Our target is Elongin-A: MLGRKRKAPALVDLCVNVAIRNVMFLADVGETDLNLLDRILPHCTVDQLMHVEKSTVGRDLSPVTDKLWKRFFEQQFGQTSTLKAVEKMNQGKVWFKWIQLYEAKLKVVAEKENEAVARLKQLYKKEDDRMFLYNLIYVMA

Our starting antibody Fv, with heavy (H:) and light (L:) chains each numbered sequentially: VH: QVQLQESGPGLVKPSETLSLTCTVSGFSLSYQQDHWVRQAPGKGLEWLGVINESGKTAYNTPFTSRLTISVDTSKNQFSLKLSSVTAADTAVYYCARSILTYAAHWGQGTLVTVSS VL: EIVLTQSPDFQSVTPKEKVTITCRASQSVFNSLHWYQQKPDQSPKLLIKHASTLQSGIPSRFSGSGSGTDFTLTINSLEAEDAATYYCQQYLNSPYTFGQGTKLEIK

In silico complex, binder last:
Amino acid sequence: MLGRKRKAPALVDLCVNVAIRNVMFLADVGETDLNLLDRILPHCTVDQLMHVEKSTVGRDLSPVTDKLWKRFFEQQFGQTSTLKAVEKMNQGKVWFKWIQLYEAKLKVVAEKENEAVARLKQLYKKEDDRMFLYNLIYVMA
Amino acid sequence: QVQLQESGPGLVKPSETLSLTCTVSGFSLSYQQDHWVRQAPGKGLEWLGVINESGKTAYNTPFTSRLTISVDTSKNQFSLKLSSVTAADTAVYYCARSILTYAAHWGQGTLVTVSS
Amino acid sequence: EIVLTQSPDFQSVTPKEKVTITCRASQSVFNSLHWYQQKPDQSPKLLIKHASTLQSGIPSRFSGSGSGTDFTLTINSLEAEDAATYYCQQYLNSPYTFGQGTKLEIK
Repeated sequence: MLGRKRKAPALVDLCVNVAIRNVMFLADVGETDLNLLDRILPHCTVDQLMHVEKSTVGRDLSPVTDKLWKRFFEQQFGQTSTLKAVEKMNQGKVWFKWIQLYEAKLKVVAEKENEAVARLKQLYKKEDDRMFLYNLIYVMA
Repeated sequence: QVQLQESGPGLVKPSETLSLTCTVSGFSLSYQQDHWVRQAPGKGLEWLGVINESGKTAYNTPFTSRLTISVDTSKNQFSLKLSSVTAADTAVYYCARSILTYAAHWGQGTLVTVSS
Repeated sequence: EIVLTQSPDFQSVTPKEKVTITCRASQSVFNSLHWYQQKPDQSPKLLIKHASTLQSGIPSRFSGSGSGTDFTLTINSLEAEDAATYYCQQYLNSPYTFGQGTKLEIK
């Protein structure tokens, strides 16, 4: 007796591995079992997961994805912003999916940057140093 | 404060097409879905279908051959067309918007009667 | 299709009593279930979202519990204004479905 055979992977495990390697092509996943999606979707980038969410109609993916969006929110905006969002939802008794909070926060950040650039353009509108400050703010942002 | 309002004819002849529009106003977030729901007199709520911002739809099974839901994002409107109507299609029709998977925003409803 | 079966269909209730309405799903919907209230000639009004989360502006006498296939809406001290029809709705999978409704009347 000289060795042990490894068990061949089940067909479903092979399909899951193929899906993981090809997450960039995922779109509508409304027909896929949620427990399989729980194995596949953590491998998405933010943009890939957003595409899956926007492409899937008629199904609540949040049992699988909401924890992933909370993680992406914390990675992008920090723990302090994450805790404030939870506090505000509790105080206002209004609940959002983390994907909605992620997109809303991105819009707020972009608006603040545009306002700062606009204010600097107004302050220095007749001087060449305006272009230097504009480039500095955009590069550092 | 999202507000929805149904509009369209209240009387439709048998075999014709019922056509309704829902106009949405107020603040919108990305990743929201728009629904049509109906209620026959004295009966319960019946979900008809949903559409997202990109125009992708899902319909309730009995309606897949007769129902078309469409969206016009430039007008903040979505629409329902139900073909080949009968008296069984007489109902109050509601439009609704789901935000975060729950329909917190409903129109007032519009009664559509199918009669000769 | 996920079928939601409510119980009871109808209940006549004395004010101040506790009322319990159940909703059973034909397969697990996790916590993807809402409760709506509808008064005569009005649009449905969201009461409870995600099985147990009270919607803003809804009195604390309303509560929801359950997950998977068995869900409960509770009114801990019925008020006269609570006379209405109550619906559960699952939103896990299309077609989204409602329970058949539970009508509450005041004795």

Every structure and every effect on binding here comes from a prediction model, and none from a measurement at the bench.

## Mutant 1: H:A58L

We begin in CDR-H2 with H:A58L, replacing an alanine that just grazes V57 and G58 on the target, whose residues carry no prefix. The mutant comes out about level in the prediction, so the starting design remains our template, the best so far. Leucine does rest against V57, but that contact apparently adds little.

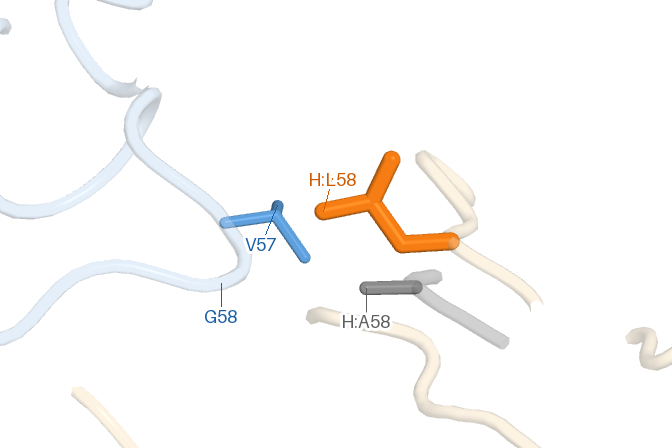
Here is H:A58L beside V57 and G58, with the old side chain gray, the new one orange and target residues blue. Each close-up shows one of several predicted models, with close polar atoms joined by dashes; some don't hold up in repeat predictions, and the text doesn't count them.

## Mutant 2: H:Q33N

Next, H:Q33N shortens a CDR-H1 glutamine that brushes T56 and V57. It scores below the template, and we keep glutamine. The model cannot place this mutant confidently, and such light original contacts do not explain the loss.

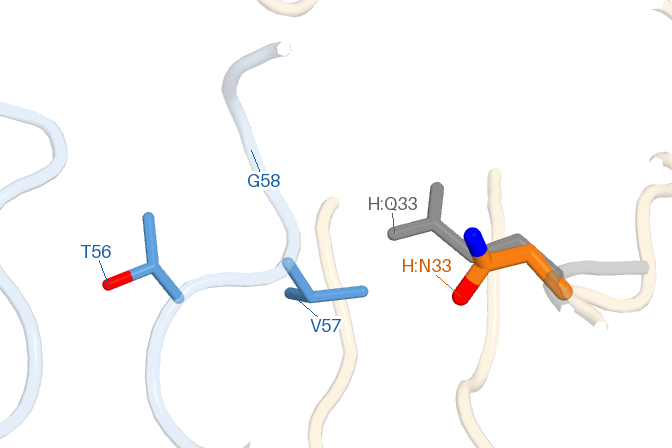
We see H:Q33N with target residues T56, V57 and G58.

## Mutant 3: L:Y96R

In CDR-L3, L:Y96R replaces a tyrosine that lies against G58 and hydrogen-bonds to the backbone of R59. This one comes out behind in the prediction. We have no reliable pose to inspect, but a positive charge may be unwelcome so near R59.

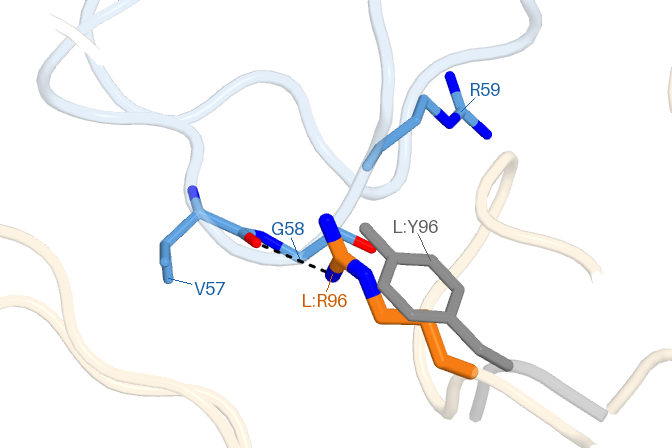
This view shows L:Y96R with V57, G58 and R59.

## Mutant 4: L:N31D

Now take L:N31D, at a CDR-L1 asparagine with no consistent target contact. The mutant scores above the template and takes its place. Aspartate forms a salt bridge with K97. It also sits near the negative D60, so the attraction presumably outweighs that repulsion.

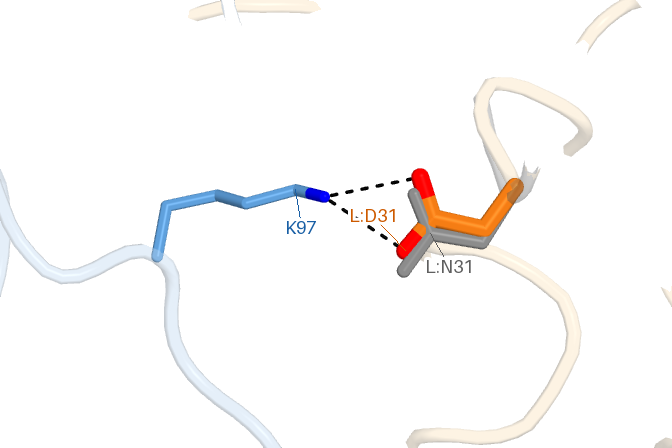
L:N31D appears beside K97, with the old binder laid onto the new pose.

## Mutant 5: H:A58K

We return to the alanine that skims V57 and G58, this time with H:A58K. It comes out ahead in the prediction, and we carry it forward. Lysine leans on V57 and makes a salt bridge with E31. Elsewhere, L:N93 settles against R59, while H:N52 loses its hydrogen bond to the K54 backbone. Remember that leucine also reaches V57 without benefit, so the charge is the likely difference.

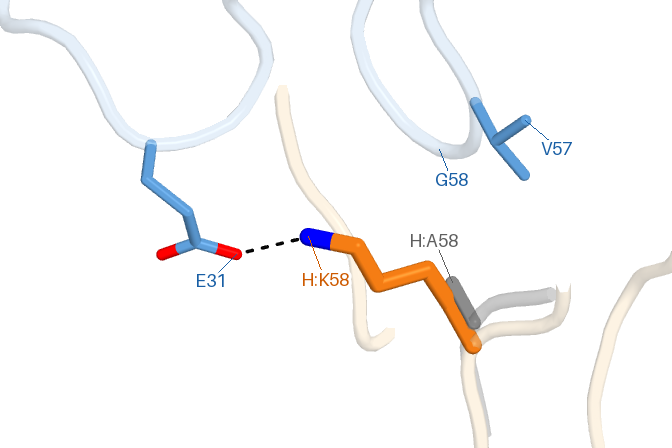
Here is H:A58K with E31, V57 and G58.

## Mutant 6: L:S32Y

L:S32Y puts a large ring in place of a CDR-L1 serine that nestles against D60 and hydrogen-bonds to it. The result scores far below the template, so serine stays. No dependable complex emerges; a reasonable guess is that the space beside D60 suits a small hydrogen-bond donor and cannot hold tyrosine.

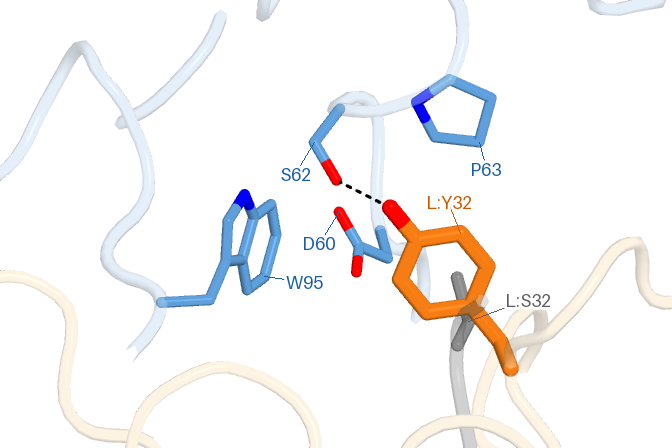
L:S32Y is drawn with D60, S62, P63 and W95.

## Mutant 7: H:K56N, L:F30L and L:L92Q

Here three mutations arrive together. H:K56N removes a lysine that touches V57 and forms a salt bridge with D28. L:F30L removes a ring lying against L34 and P63. L:L92Q replaces a leucine that contacts P63 and shares a backbone hydrogen bond with D60.

The combination comes out far behind in the prediction, and we keep none of it. The model leaves its placement uncertain. Losing a charge pair and weakening hydrophobic contacts could both hurt, but this mutant cannot apportion the blame.

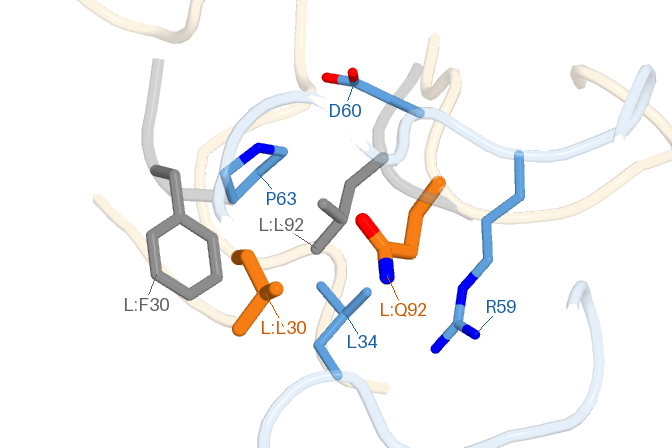
We see L:L92Q and L:F30L with L34, R59, D60 and P63.

## Mutant 8: L:L92K

With L:L92K, we change only that leucine, which touches P63 and bonds to the D60 backbone. It scores below the template and is set aside. The backbone bond survives, but the P63 contact goes, and neighbouring L:N93 trades its packing against R59 for a hydrogen bond to E31. Leucine's nonpolar side chain probably suits the proline better.

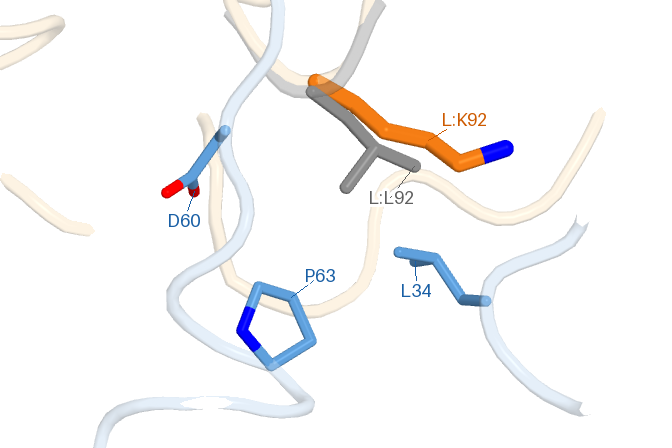
This close-up shows L:L92K with L34, D60 and P63.

## Mutant 9: H:K56F

What about H:K56F, an aromatic ring where lysine meets V57 and pairs with D28? The prediction puts it far behind, so lysine remains. There is no trustworthy pose, but phenylalanine cannot form the salt bridge. Neither can the earlier asparagine, and both results fit a need for positive charge opposite D28.

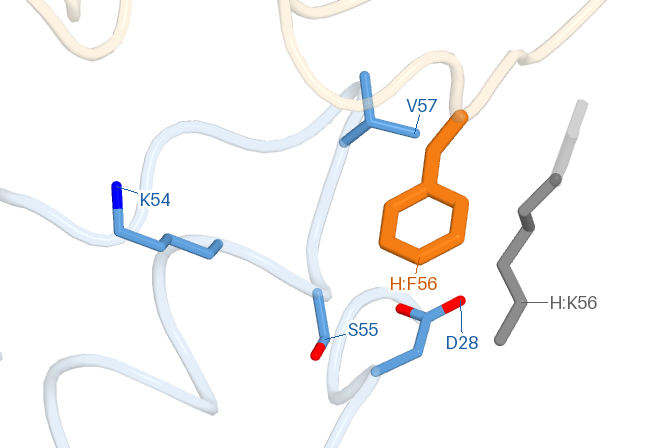
H:K56F is shown with D28, K54, S55 and V57.

## Mutant 10: H:I99E, H:L100Y and L:F30Y

In CDR-H3, H:I99E changes an isoleucine with no lasting target contact, and H:L100Y changes a leucine resting on the target's I99 and Q100. Alongside them, L:F30Y adds a hydroxyl to the ring against L34 and P63. Together they score above the template, and all three go forward.

H:E99 hydrogen-bonds to Q100. H:Y100 lies against I99 and E103 and hydrogen-bonds to the latter, while L:Y30 keeps the old ring's partners. Nearby, H:Y31 lets go of M50 and E103, both it and H:N52 bond to the K54 backbone, and H:Y102 meets K97. The added polar contacts may account for the gain, though we cannot credit any one mutation.

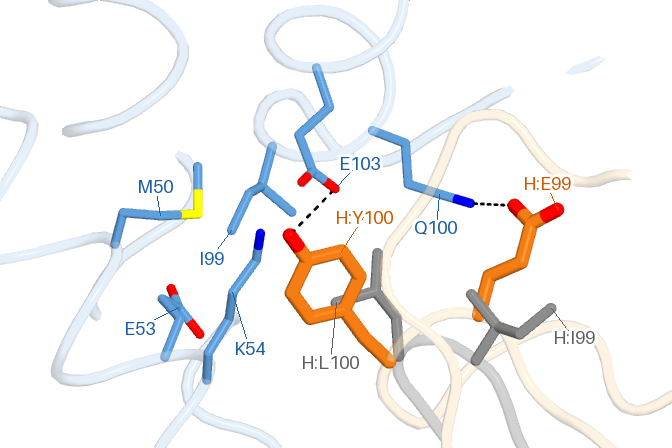
Here are H:L100Y and H:I99E with target residues M50, E53, K54, I99, Q100 and E103.

## Mutant 11: L:Y91S

L:Y91S trims a CDR-L3 tyrosine that presses against D60. The mutant comes out ahead in the prediction and becomes the template. Serine's backbone now hydrogen-bonds to that of D60. On the other chain, H:Q33 contacts V57 and bonds to the backbones of T56 and G58, although H:Y100 loses its bond to E103 and H:Y102 its packing against K97 and Q100. Removing the ring may let the target loop seat more closely.

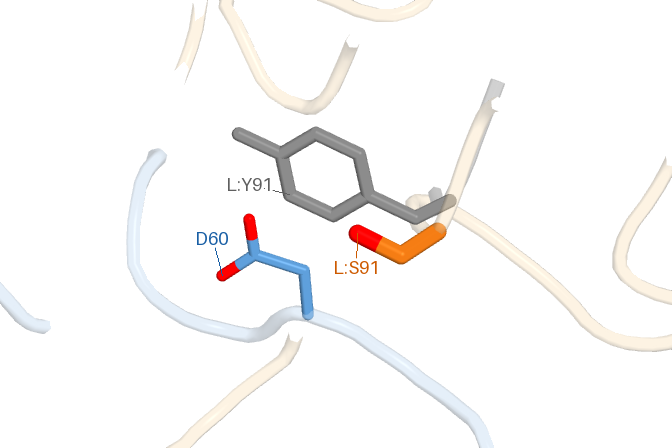
We see L:Y91S beside D60.

## Mutant 12: H:T101G

H:T101G strips away another side chain lying against D60, this one in CDR-H3. It scores below the template, and we retain threonine. Glycine holds no steady contact, and H:Y100 regains its bond to E103 while losing one to E53, along with contacts to S62 and K97. Threonine likely both supports D60 and steadies the antibody loop.

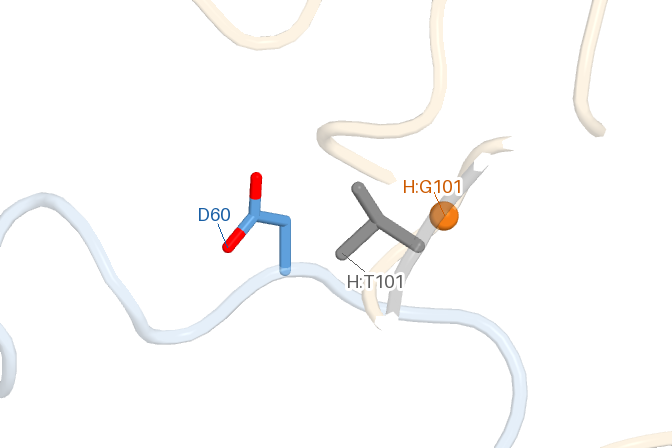
This view shows H:T101G next to D60.

## Mutant 13: L:Y96L

L:Y96L revisits the tyrosine that, in our current template, simply rests on G58. The prediction is roughly a tie, so the template stands. Leucine hardly reaches G58, and H:S30 picks up a hydrogen bond to E103. The ring seems dispensable here, hinting that arginine's problem is its charge, although the two mutants have different templates.

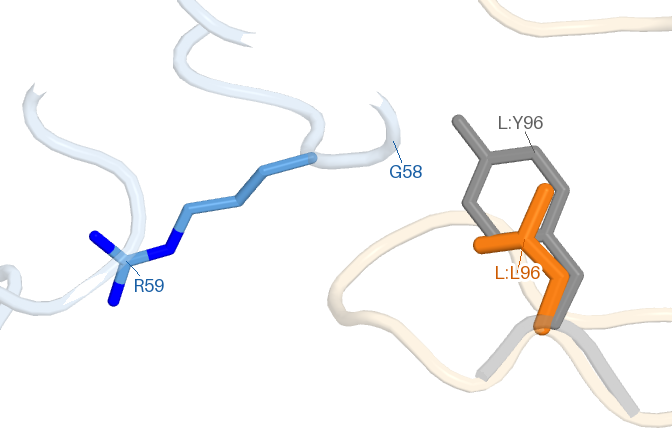
L:Y96L is drawn with G58 and R59.

## Mutant 14: L:S94Y

L:S94Y enlarges a CDR-L3 serine whose side chain and backbone both hydrogen-bond to the backbone of G58. It scores about even with the template, and serine stays. Tyrosine keeps the backbone bond, lies against G58 and hydrogen-bonds to E31, while H:K58 gains a salt bridge with D28. But serine's side-chain bond goes, as does the bond from L:N93 to R59, so gains and losses plausibly cancel.

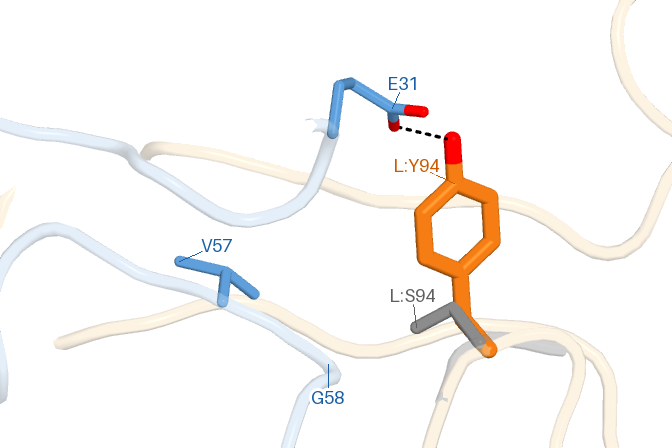
L:S94Y appears with E31, V57 and G58, with the old binder laid onto the new pose.

## What this target wants

Our best design carries H:A58K, H:I99E, H:L100Y, L:F30Y, L:N31D and L:Y91S. It comes out far ahead of the start in the prediction, with a confidently modelled interface.

Here is its sequence: VH: QVQLQESGPGLVKPSETLSLTCTVSGFSLSYQQDHWVRQAPGKGLEWLGVINESGKTKYNTPFTSRLTISVDTSKNQFSLKLSSVTAADTAVYYCARSEYTYAAHWGQGTLVTVSS VL: EIVLTQSPDFQSVTPKEKVTITCRASQSVYDSLHWYQQKPDQSPKLLIKHASTLQSGIPSRFSGSGSGTDFTLTINSLEAEDAATYYCQQSLNSPYTFGQGTKLEIK

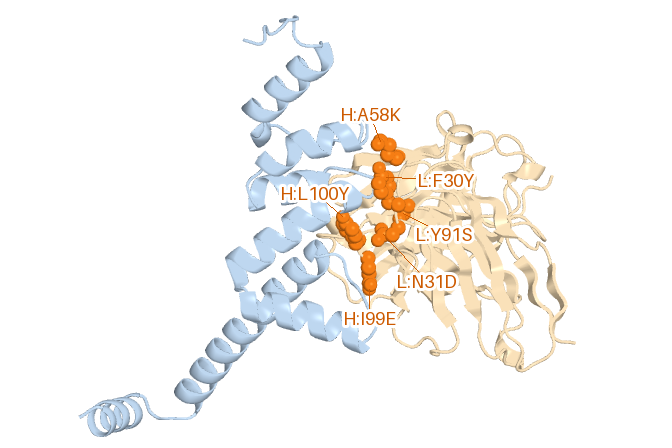
The whole complex shows the target in pale blue and the binder in pale orange, with side chains that differ from the start as orange spheres.

So what do the predictions favor? At the centre, they favor hydrogen bonds along the target loop from T56 to D60, supplied by H:Q33 and the stretch from L:S91 to L:S94. Around D60, they prefer modest side chains: serine at L:32 and L:91, and threonine at H:101. Farther out, they reward matched charges, with H:K56 facing D28, H:K58 facing E31 and L:D31 facing K97. Tyrosines at H:100 and L:30 cover the patches around I99 and P63, though their individual value is untested.

The predictions argue against bulky rings at L:32 and L:91, lysine in place of leucine at L:92, arginine at L:96, shorter side chains at H:33 and H:101, and giving up the positive charge at H:56.